Engineer: The target is a ChrR-like cupin domain-containing protein from Pseudomonadota, and the chain shown may be one domain of it. Target sequence: MDALKAVEKFPDNPEANDKLLRLVMGKVDIPDVEFEEMEPGLRNNVLIHVLFNNKNEDPVGSDAALIKYLPGAFVPLHLHRGYKMVLVLQGEYIENGEVHSPGSLIIRAPGTTHSMRSNSGCVILAMRDIPVKQLT
The binder is an 81-residue minibinder. Starting design: MSKTEKLLIEVLNSLLDDMAEAVKAKNYEEVRILEFVLKMIIKIFKKDVKKKGGKESKEYEKALDKAEKRFEKIVEEYKKQ
Where does it sit?

Analyst: Two binder helices lie across the target's strands and nearby loops. Helix 1, from K3 to D18, runs along target P31, L66, L87, L125 and L23. Helix 2, from E30 to K51, covers L21, I107, M85, M127 and F52, ending near N54. The middle of the site is mostly greasy, while its rim carries acids such as D58 and D129. Every structure here, and every gain, loss or neutral effect, is a computed estimate, not a measurement.

Engineer: Start with helix 2, where I44 touches target F52, S62 and D129. What does I44M do?

Analyst: Predicted binding is stronger, so this mutant becomes the current lead. M44 keeps F52 and S62 but trades acidic D129 for M127. A likely reason is that a long, nonpolar side chain is better matched to M127 than to an acid.

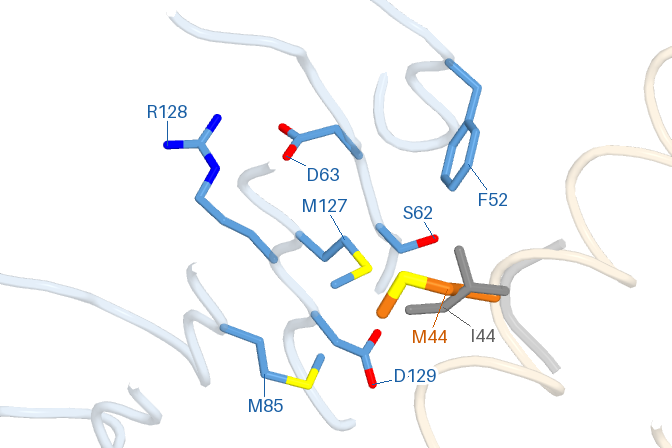
Close-up of I44M, with the old side chain gray, the new one orange and target residues including F52, S62, M127 and D129 blue. Dashes in these pictures mark polar contacts in a single prediction; the text counts only contacts that most of the models share.

Engineer: Next is a pair, D18V and K47N. D18 grazes target L23 and V24 near the end of helix 1, and K47 forms a salt bridge with target D58.

Analyst: The pair is predicted to be tolerated, with no real change, and the lead stays. V18 rests on L23, a reasonable greasy match, while N47 loses the salt bridge and has no steady contact. One may offset the other, or neither may matter much.

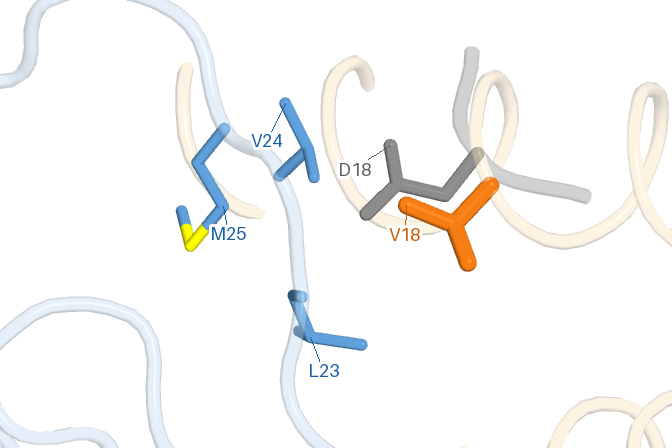
Close-up of D18V beside target residues L23, V24 and M25.

Engineer: What about T4V, E10F and D48E together? T4 touches target P31 and L51, E10 has no steady contact, and D48 lies against F52.

Analyst: This mutant scores level with the current lead, which is kept. V4 holds P31 but loses L51, F10 reaches target M25 and G26, and E48 stays on F52. The new aromatic contact possibly makes up for the one lost at position 4.

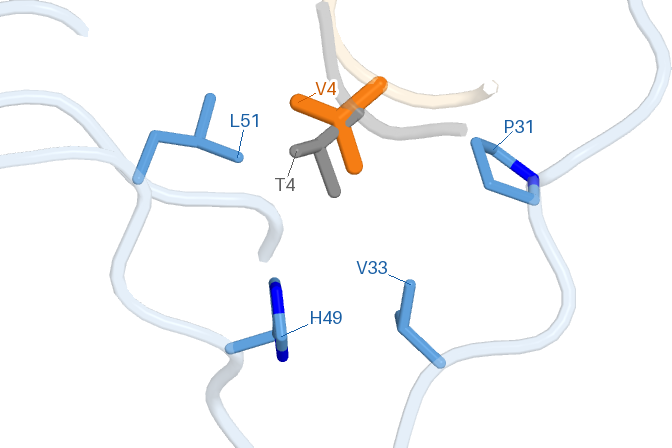
Close-up of T4V near target residues P31, V33, H49 and L51.

Engineer: Now L8Y, R32M and V37F. L8 sits on target L125, V37 on L105 and I107, and R32 touches nothing steadily.

Analyst: Predicted affinity decreases sharply, and the substitutions are dropped. Y8 moves from L125 to L51. F37 gives up I107 for M85 and M127, while neighbouring I41 loses M85 and F45 loses M127. M32 merely finds target E15. The bulkier rings may be displacing good greasy contacts, though the mutant cannot say which substitution does the harm.

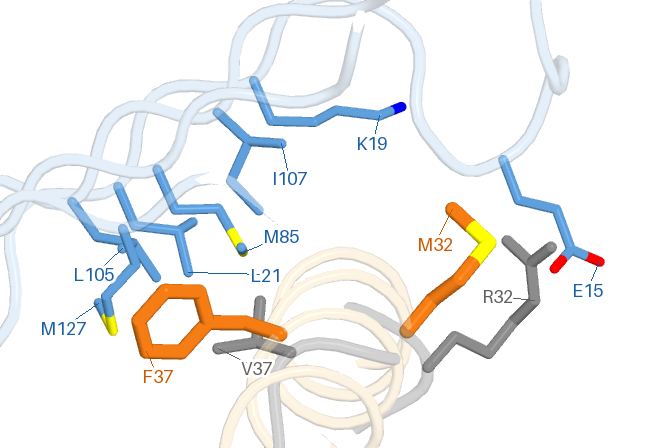
Close-up of V37F and R32M, with target residues including E15, M85, L105, I107 and M127.

Engineer: S14H, D18E and M44K come next. S14 and D18 only graze the target, at M25 and at L23 and V24, while M44 lies on F52, S62 and M127.

Analyst: Predicted binding is weaker, so the lead is unchanged. H14 gains a hydrogen bond to the backbone of V24, and E18 rests on L23. K44 forms a salt bridge with target D63 but loses S62 and M127, and nearby M40 loses Y83 and M85. Placing a charge where a nonpolar chain met M127 is a plausible cause, though not an isolated one.

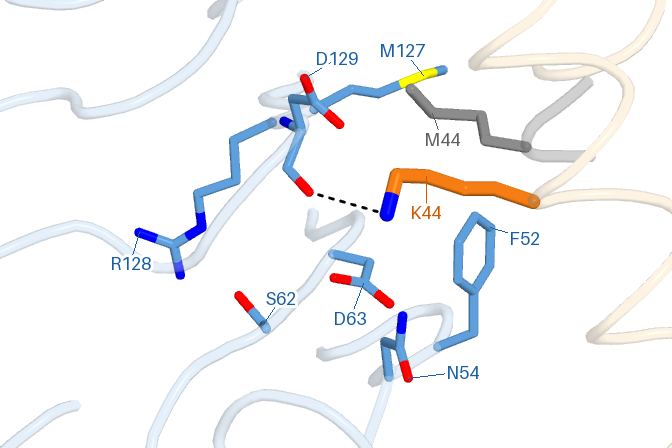
Close-up of M44K, with target residues including F52, S62, D63 and M127.

Engineer: K47L is a single substitution, replacing the lysine that pairs with target D58. What happens?

Analyst: It is predicted to be neutral, and K47 remains in the lead. L47 gives up the salt bridge and lies against N54 instead. As this substitution stands alone, the inference is fairly clean: the charge pair with D58 adds little.

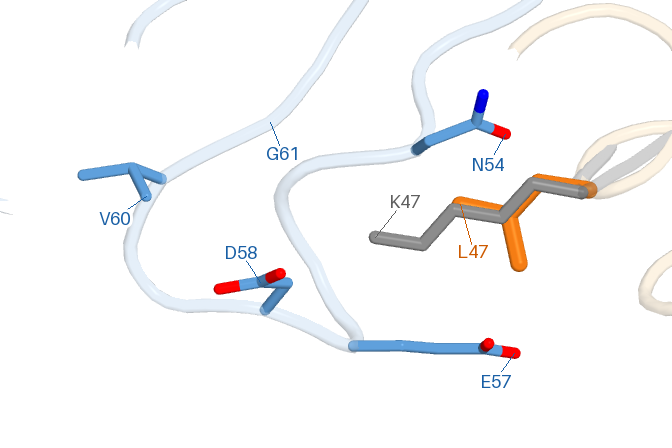
Close-up of K47L near target residues N54, E57, D58, V60 and G61.

Engineer: Then L7F with K51R. L7 touches target P31 and L66 from helix 1, and K51 lies against N54 at the far end of helix 2.

Analyst: The pair is predicted to improve binding, and both substitutions are carried forward. F7 keeps P31 and L66 and adds V28, L89 and L125. R51 forms a hydrogen bond with N54. The larger aromatic probably fills this greasy patch better, but R51 arrived with it and may share the credit.

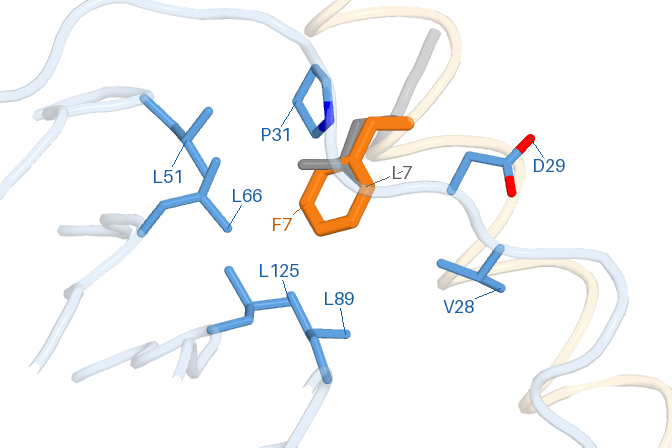
Close-up of L7F among target residues V28, D29, P31, L51, L66, L89 and L125.

Engineer: How do E35I, M40L and R51K do? E35 has no steady contact, M40 lies on target Y83 and M85, and R51 bonds to N54.

Analyst: There is no meaningful change in predicted affinity, so the lead holds. I35 still touches nothing steadily, and L40 keeps both of M40's contacts. K51 lies against N54 without the hydrogen bond. The swaps largely preserve nonpolar character at 40 and positive charge at 51, which may be why little moves.

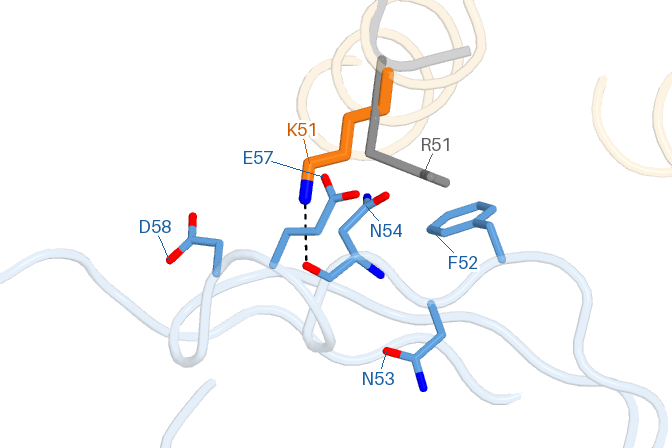
Close-up of R51K near target residues F52, N53, N54, E57 and D58.

Engineer: F7E, I33W and M44L change three contact positions. F7 sits in the greasy patch around L66, I33 on target K19 and L21, and M44 on F52, S62, M85, M127 and D129.

Analyst: The combination is predicted to be badly damaging and is discarded. The model no longer places the binder reliably, so the new contacts cannot be read. An acid replacing F7 among V28, P31, L66, L89 and L125 is an obvious suspect, but the other two substitutions are not cleared.

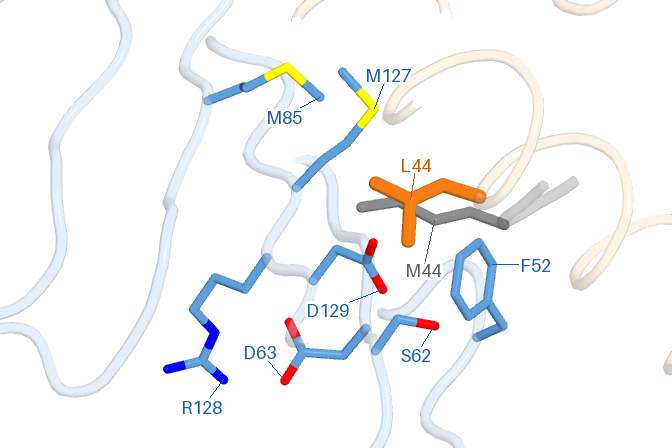
Close-up of M44L, with target residues including F52, S62, M85, M127 and D129.

Engineer: What about I33L, K39V and D48T? I33 meets target K19 and L21, K39 has no steady contact, and D48 lies on F52.

Analyst: This mutant scores about even with the current lead, which stays. L33 shifts to target L20 and I107, V39 reaches L4, and T48 keeps F52 while adding a hydrogen bond to N54. L33 remains nonpolar on a largely nonpolar surface, which may explain why the shift costs little.

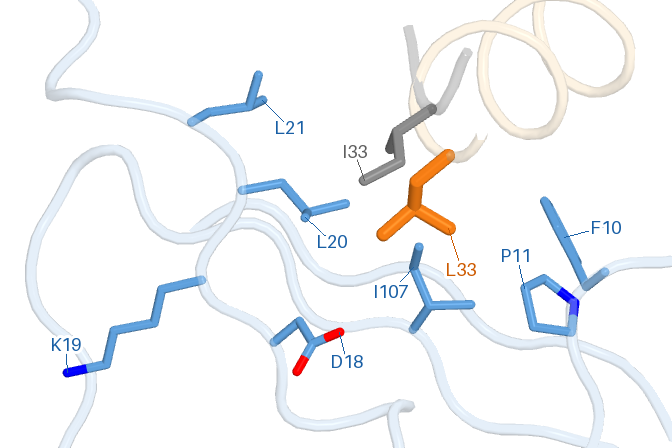
Close-up of I33L, with target residues including K19, L20, L21 and I107.

Engineer: Next, L15F, M40F and I41D. L15 grazes target L23 and L105, M40 touches Y83 and M85, and I41 touches M85 and M127.

Analyst: Together they are predicted to be neutral, and none is adopted. F15 lies against L87 and L105, and F40 adds R128 and D129 to its old contacts. D41 loses M85 but keeps M127. The two aromatics may be paying for an acid in a greasy spot, so this is weak evidence that D41 is harmless.

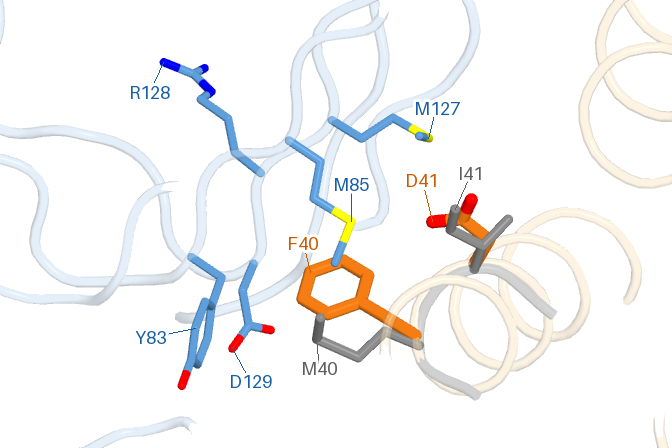
Close-up of M40F and I41D near target residues Y83, M85, M127, R128 and D129.

Engineer: D18T, K39R and R51Q, then. D18 lies on target L23, K39 touches nothing steadily, and R51 bonds to N54.

Analyst: Predicted affinity increases, and all three join the current lead. T18 keeps L23 and gains a hydrogen bond to the backbone of V24. Q51 bonds to N54 and to the backbone of N53, and also lies against E57. R39 still has no steady contact. The added polar contacts may help, but the gain cannot be assigned to any one substitution.

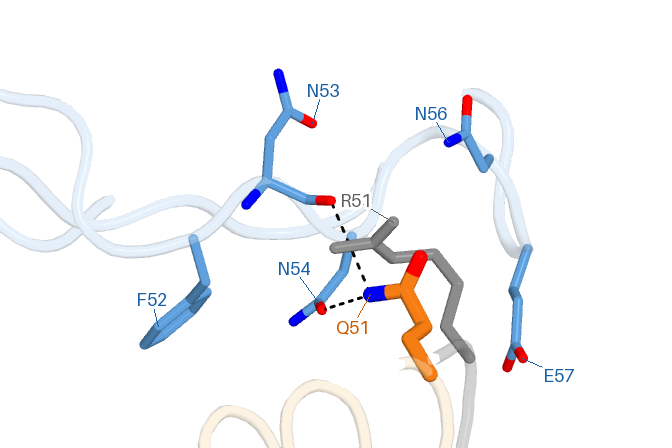
Close-up of R51Q beside target residues F52, N53, N54, N56 and E57.

Engineer: R32Y is on its own, at a helix 2 position with no steady contact. Does an aromatic find anything there?

Analyst: Very little: it is predicted to be tolerated without benefit, and R32 stays. Y32 just brushes target K9. With so little contact before or after, a flat result is unsurprising.

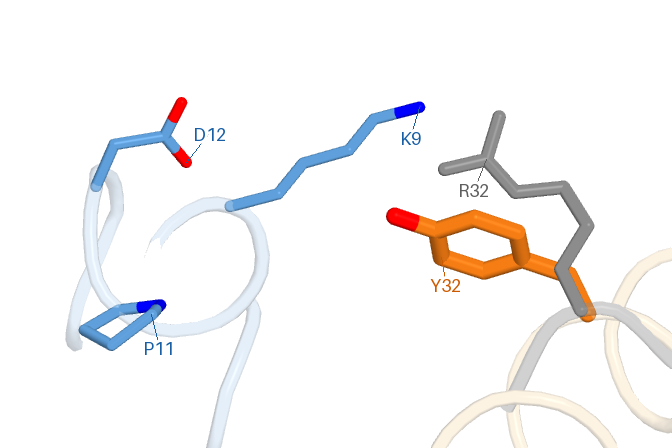
Close-up of R32Y near target residues K9, P11 and D12.

Engineer: Consider E21Y, M40Y and D48I. E21 grazes target V24, M40 lies on Y83 and M85, and D48 covers F52 while its backbone bonds to N54.

Analyst: The trio is predicted to impair binding and is not kept. Y21 settles on V24. Y40 loses Y83, though it gains F10, D129 and hydrogen bonds to the backbone of R128 and D129. I48 keeps F52, but the backbone bond to N54 is gone. T4 also loses P31 and L51, and F7 loses L51. Those lost contacts may outweigh the new ones, with the culprit unresolved.

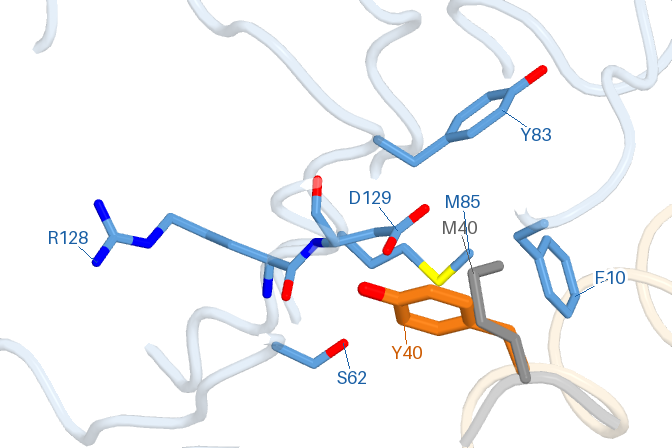
Close-up of M40Y, with target residues including F10, Y83, M85, R128 and D129.

Engineer: E30L, F36L and D48L put three leucines on helix 2. E30 sits on target L21, F36 on F10 and Y83, and D48 on F52.

Analyst: This mutant scores below the current lead, which is retained. L30 still meets L21, and L48 still meets F52, but without the backbone bond to N54. L36 keeps F10 and loses Y83. Replacing an aromatic with a smaller side chain could explain part of the drop; contacts at F7, L8 and S14 thin out too.

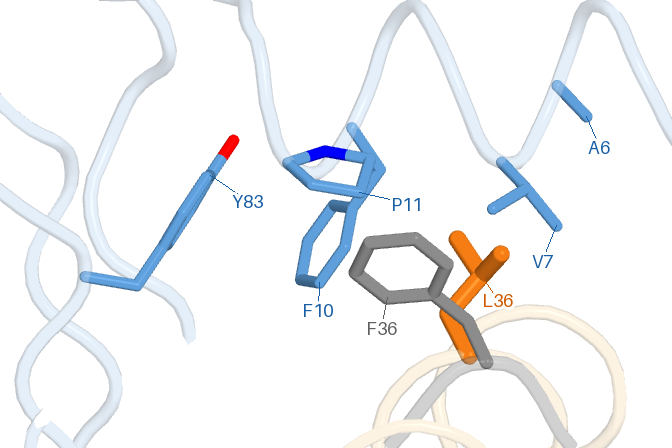
Close-up of F36L near target residues A6, V7, F10, P11 and Y83.

Engineer: Back to position 32, with R32Q alone. Does losing the charge matter?

Analyst: Apparently not: predicted binding is unchanged, and R32 remains. Neither side chain has a steady target contact, which fits the neutral result.

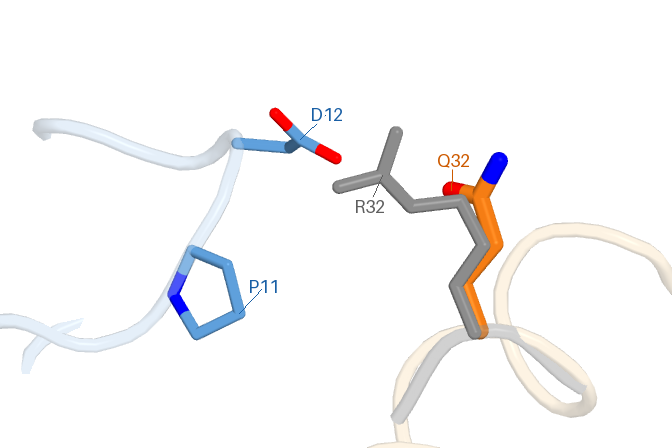
Close-up of R32Q near target residues P11 and D12.

Engineer: T4V, F7Y and M44L return to three contact positions. T4 touches target P31 and L51, F7 fills the greasy patch, and M44 covers F52, S62, M127 and D129.

Analyst: Predicted binding is weaker, so the lead stands. V4 loses P31. Y7 gains a hydrogen bond to the backbone of D29 but loses L89 and L125, and L44 loses M127 and D129. The lost nonpolar contacts probably cost more than the new polar one returns, though the three effects are not separated.

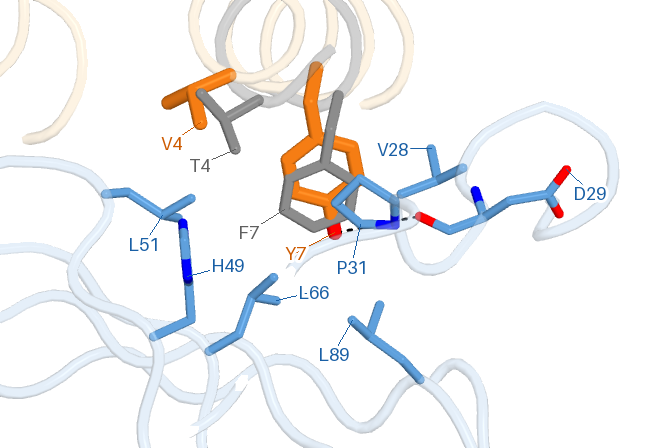
Close-up of F7Y and T4V, with target residues including V28, D29, P31, L51, L66 and L89.

Engineer: And K47G with Q51L? K47 pairs with target D58, and Q51 bonds to N54 and to the backbone of N53.

Analyst: The pair is predicted to be neutral, and the lead is kept. G47 only skims N54, and L51 keeps N54 and E57 without the hydrogen bonds. Neither set of polar contacts seems essential, which also weakens any claim that Q51's bonds drove the earlier gain.

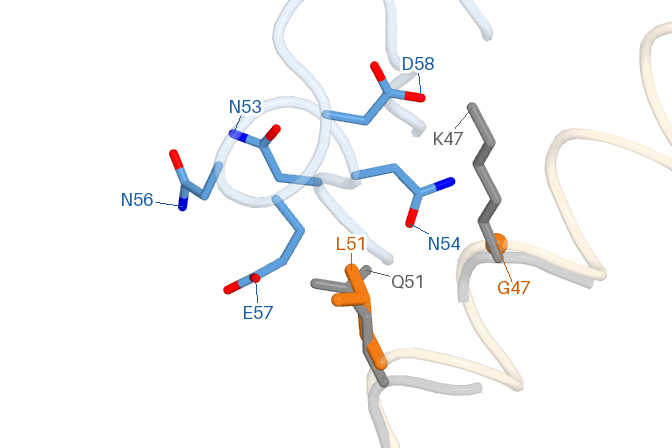
Close-up of Q51L and K47G near target residues N53, N54, N56, E57 and D58.

Engineer: Which design ends up best?

Analyst: The best is the lead carrying L7F, D18T, K39R, I44M and K51Q, and it scores far above the start in the predictions. Its sequence: MSKTEKFLIEVLNSLLDTMAEAVKAKNYEEVRILEFVLRMIIKMFKKDVKQKGGKESKEYEKALDKAEKRFEKIVEEYKKQ

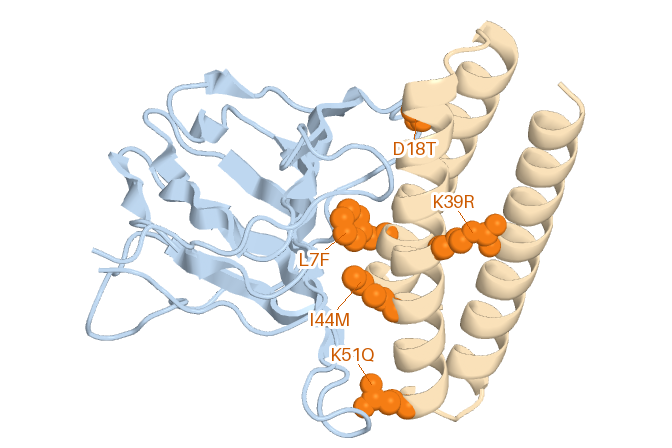
The whole final complex, with the target pale blue, the binder pale orange and the side chains that differ from the start shown as orange spheres.

Engineer: What does this target want from a binder?

Analyst: The predictions favor a greasy core with a modest polar edge. Position 7 appears to want a large, nonpolar aromatic: F7 reaches V28, P31, L66, L89 and L125, while mutants with E7 or Y7 fare worse, though always alongside other substitutions. Position 44 favors methionine against F52 and M127. The gain from I44M is isolated; the losses with K44 or L44 are not.

Keep nonpolar side chains at 8, 33, 37 and 40, and be wary of added bulk at 8 and 37. Position 40 accepts leucine or phenylalanine in neutral mutants, while tyrosine appears only in a weaker one. F36 looks worth keeping for its contact with Y83, but that too rests on a mixed mutant.

At the edge, T18 is a sensible choice beside L23 and V24, and position 48 seems safer polar than as leucine or isoleucine. Position 51 is permissive, and the salt bridge from K47 to D58 looks dispensable. Position 32 offers little to gain. Above all, avoid trading greasy contacts in the core for a charge or a lone hydrogen bond.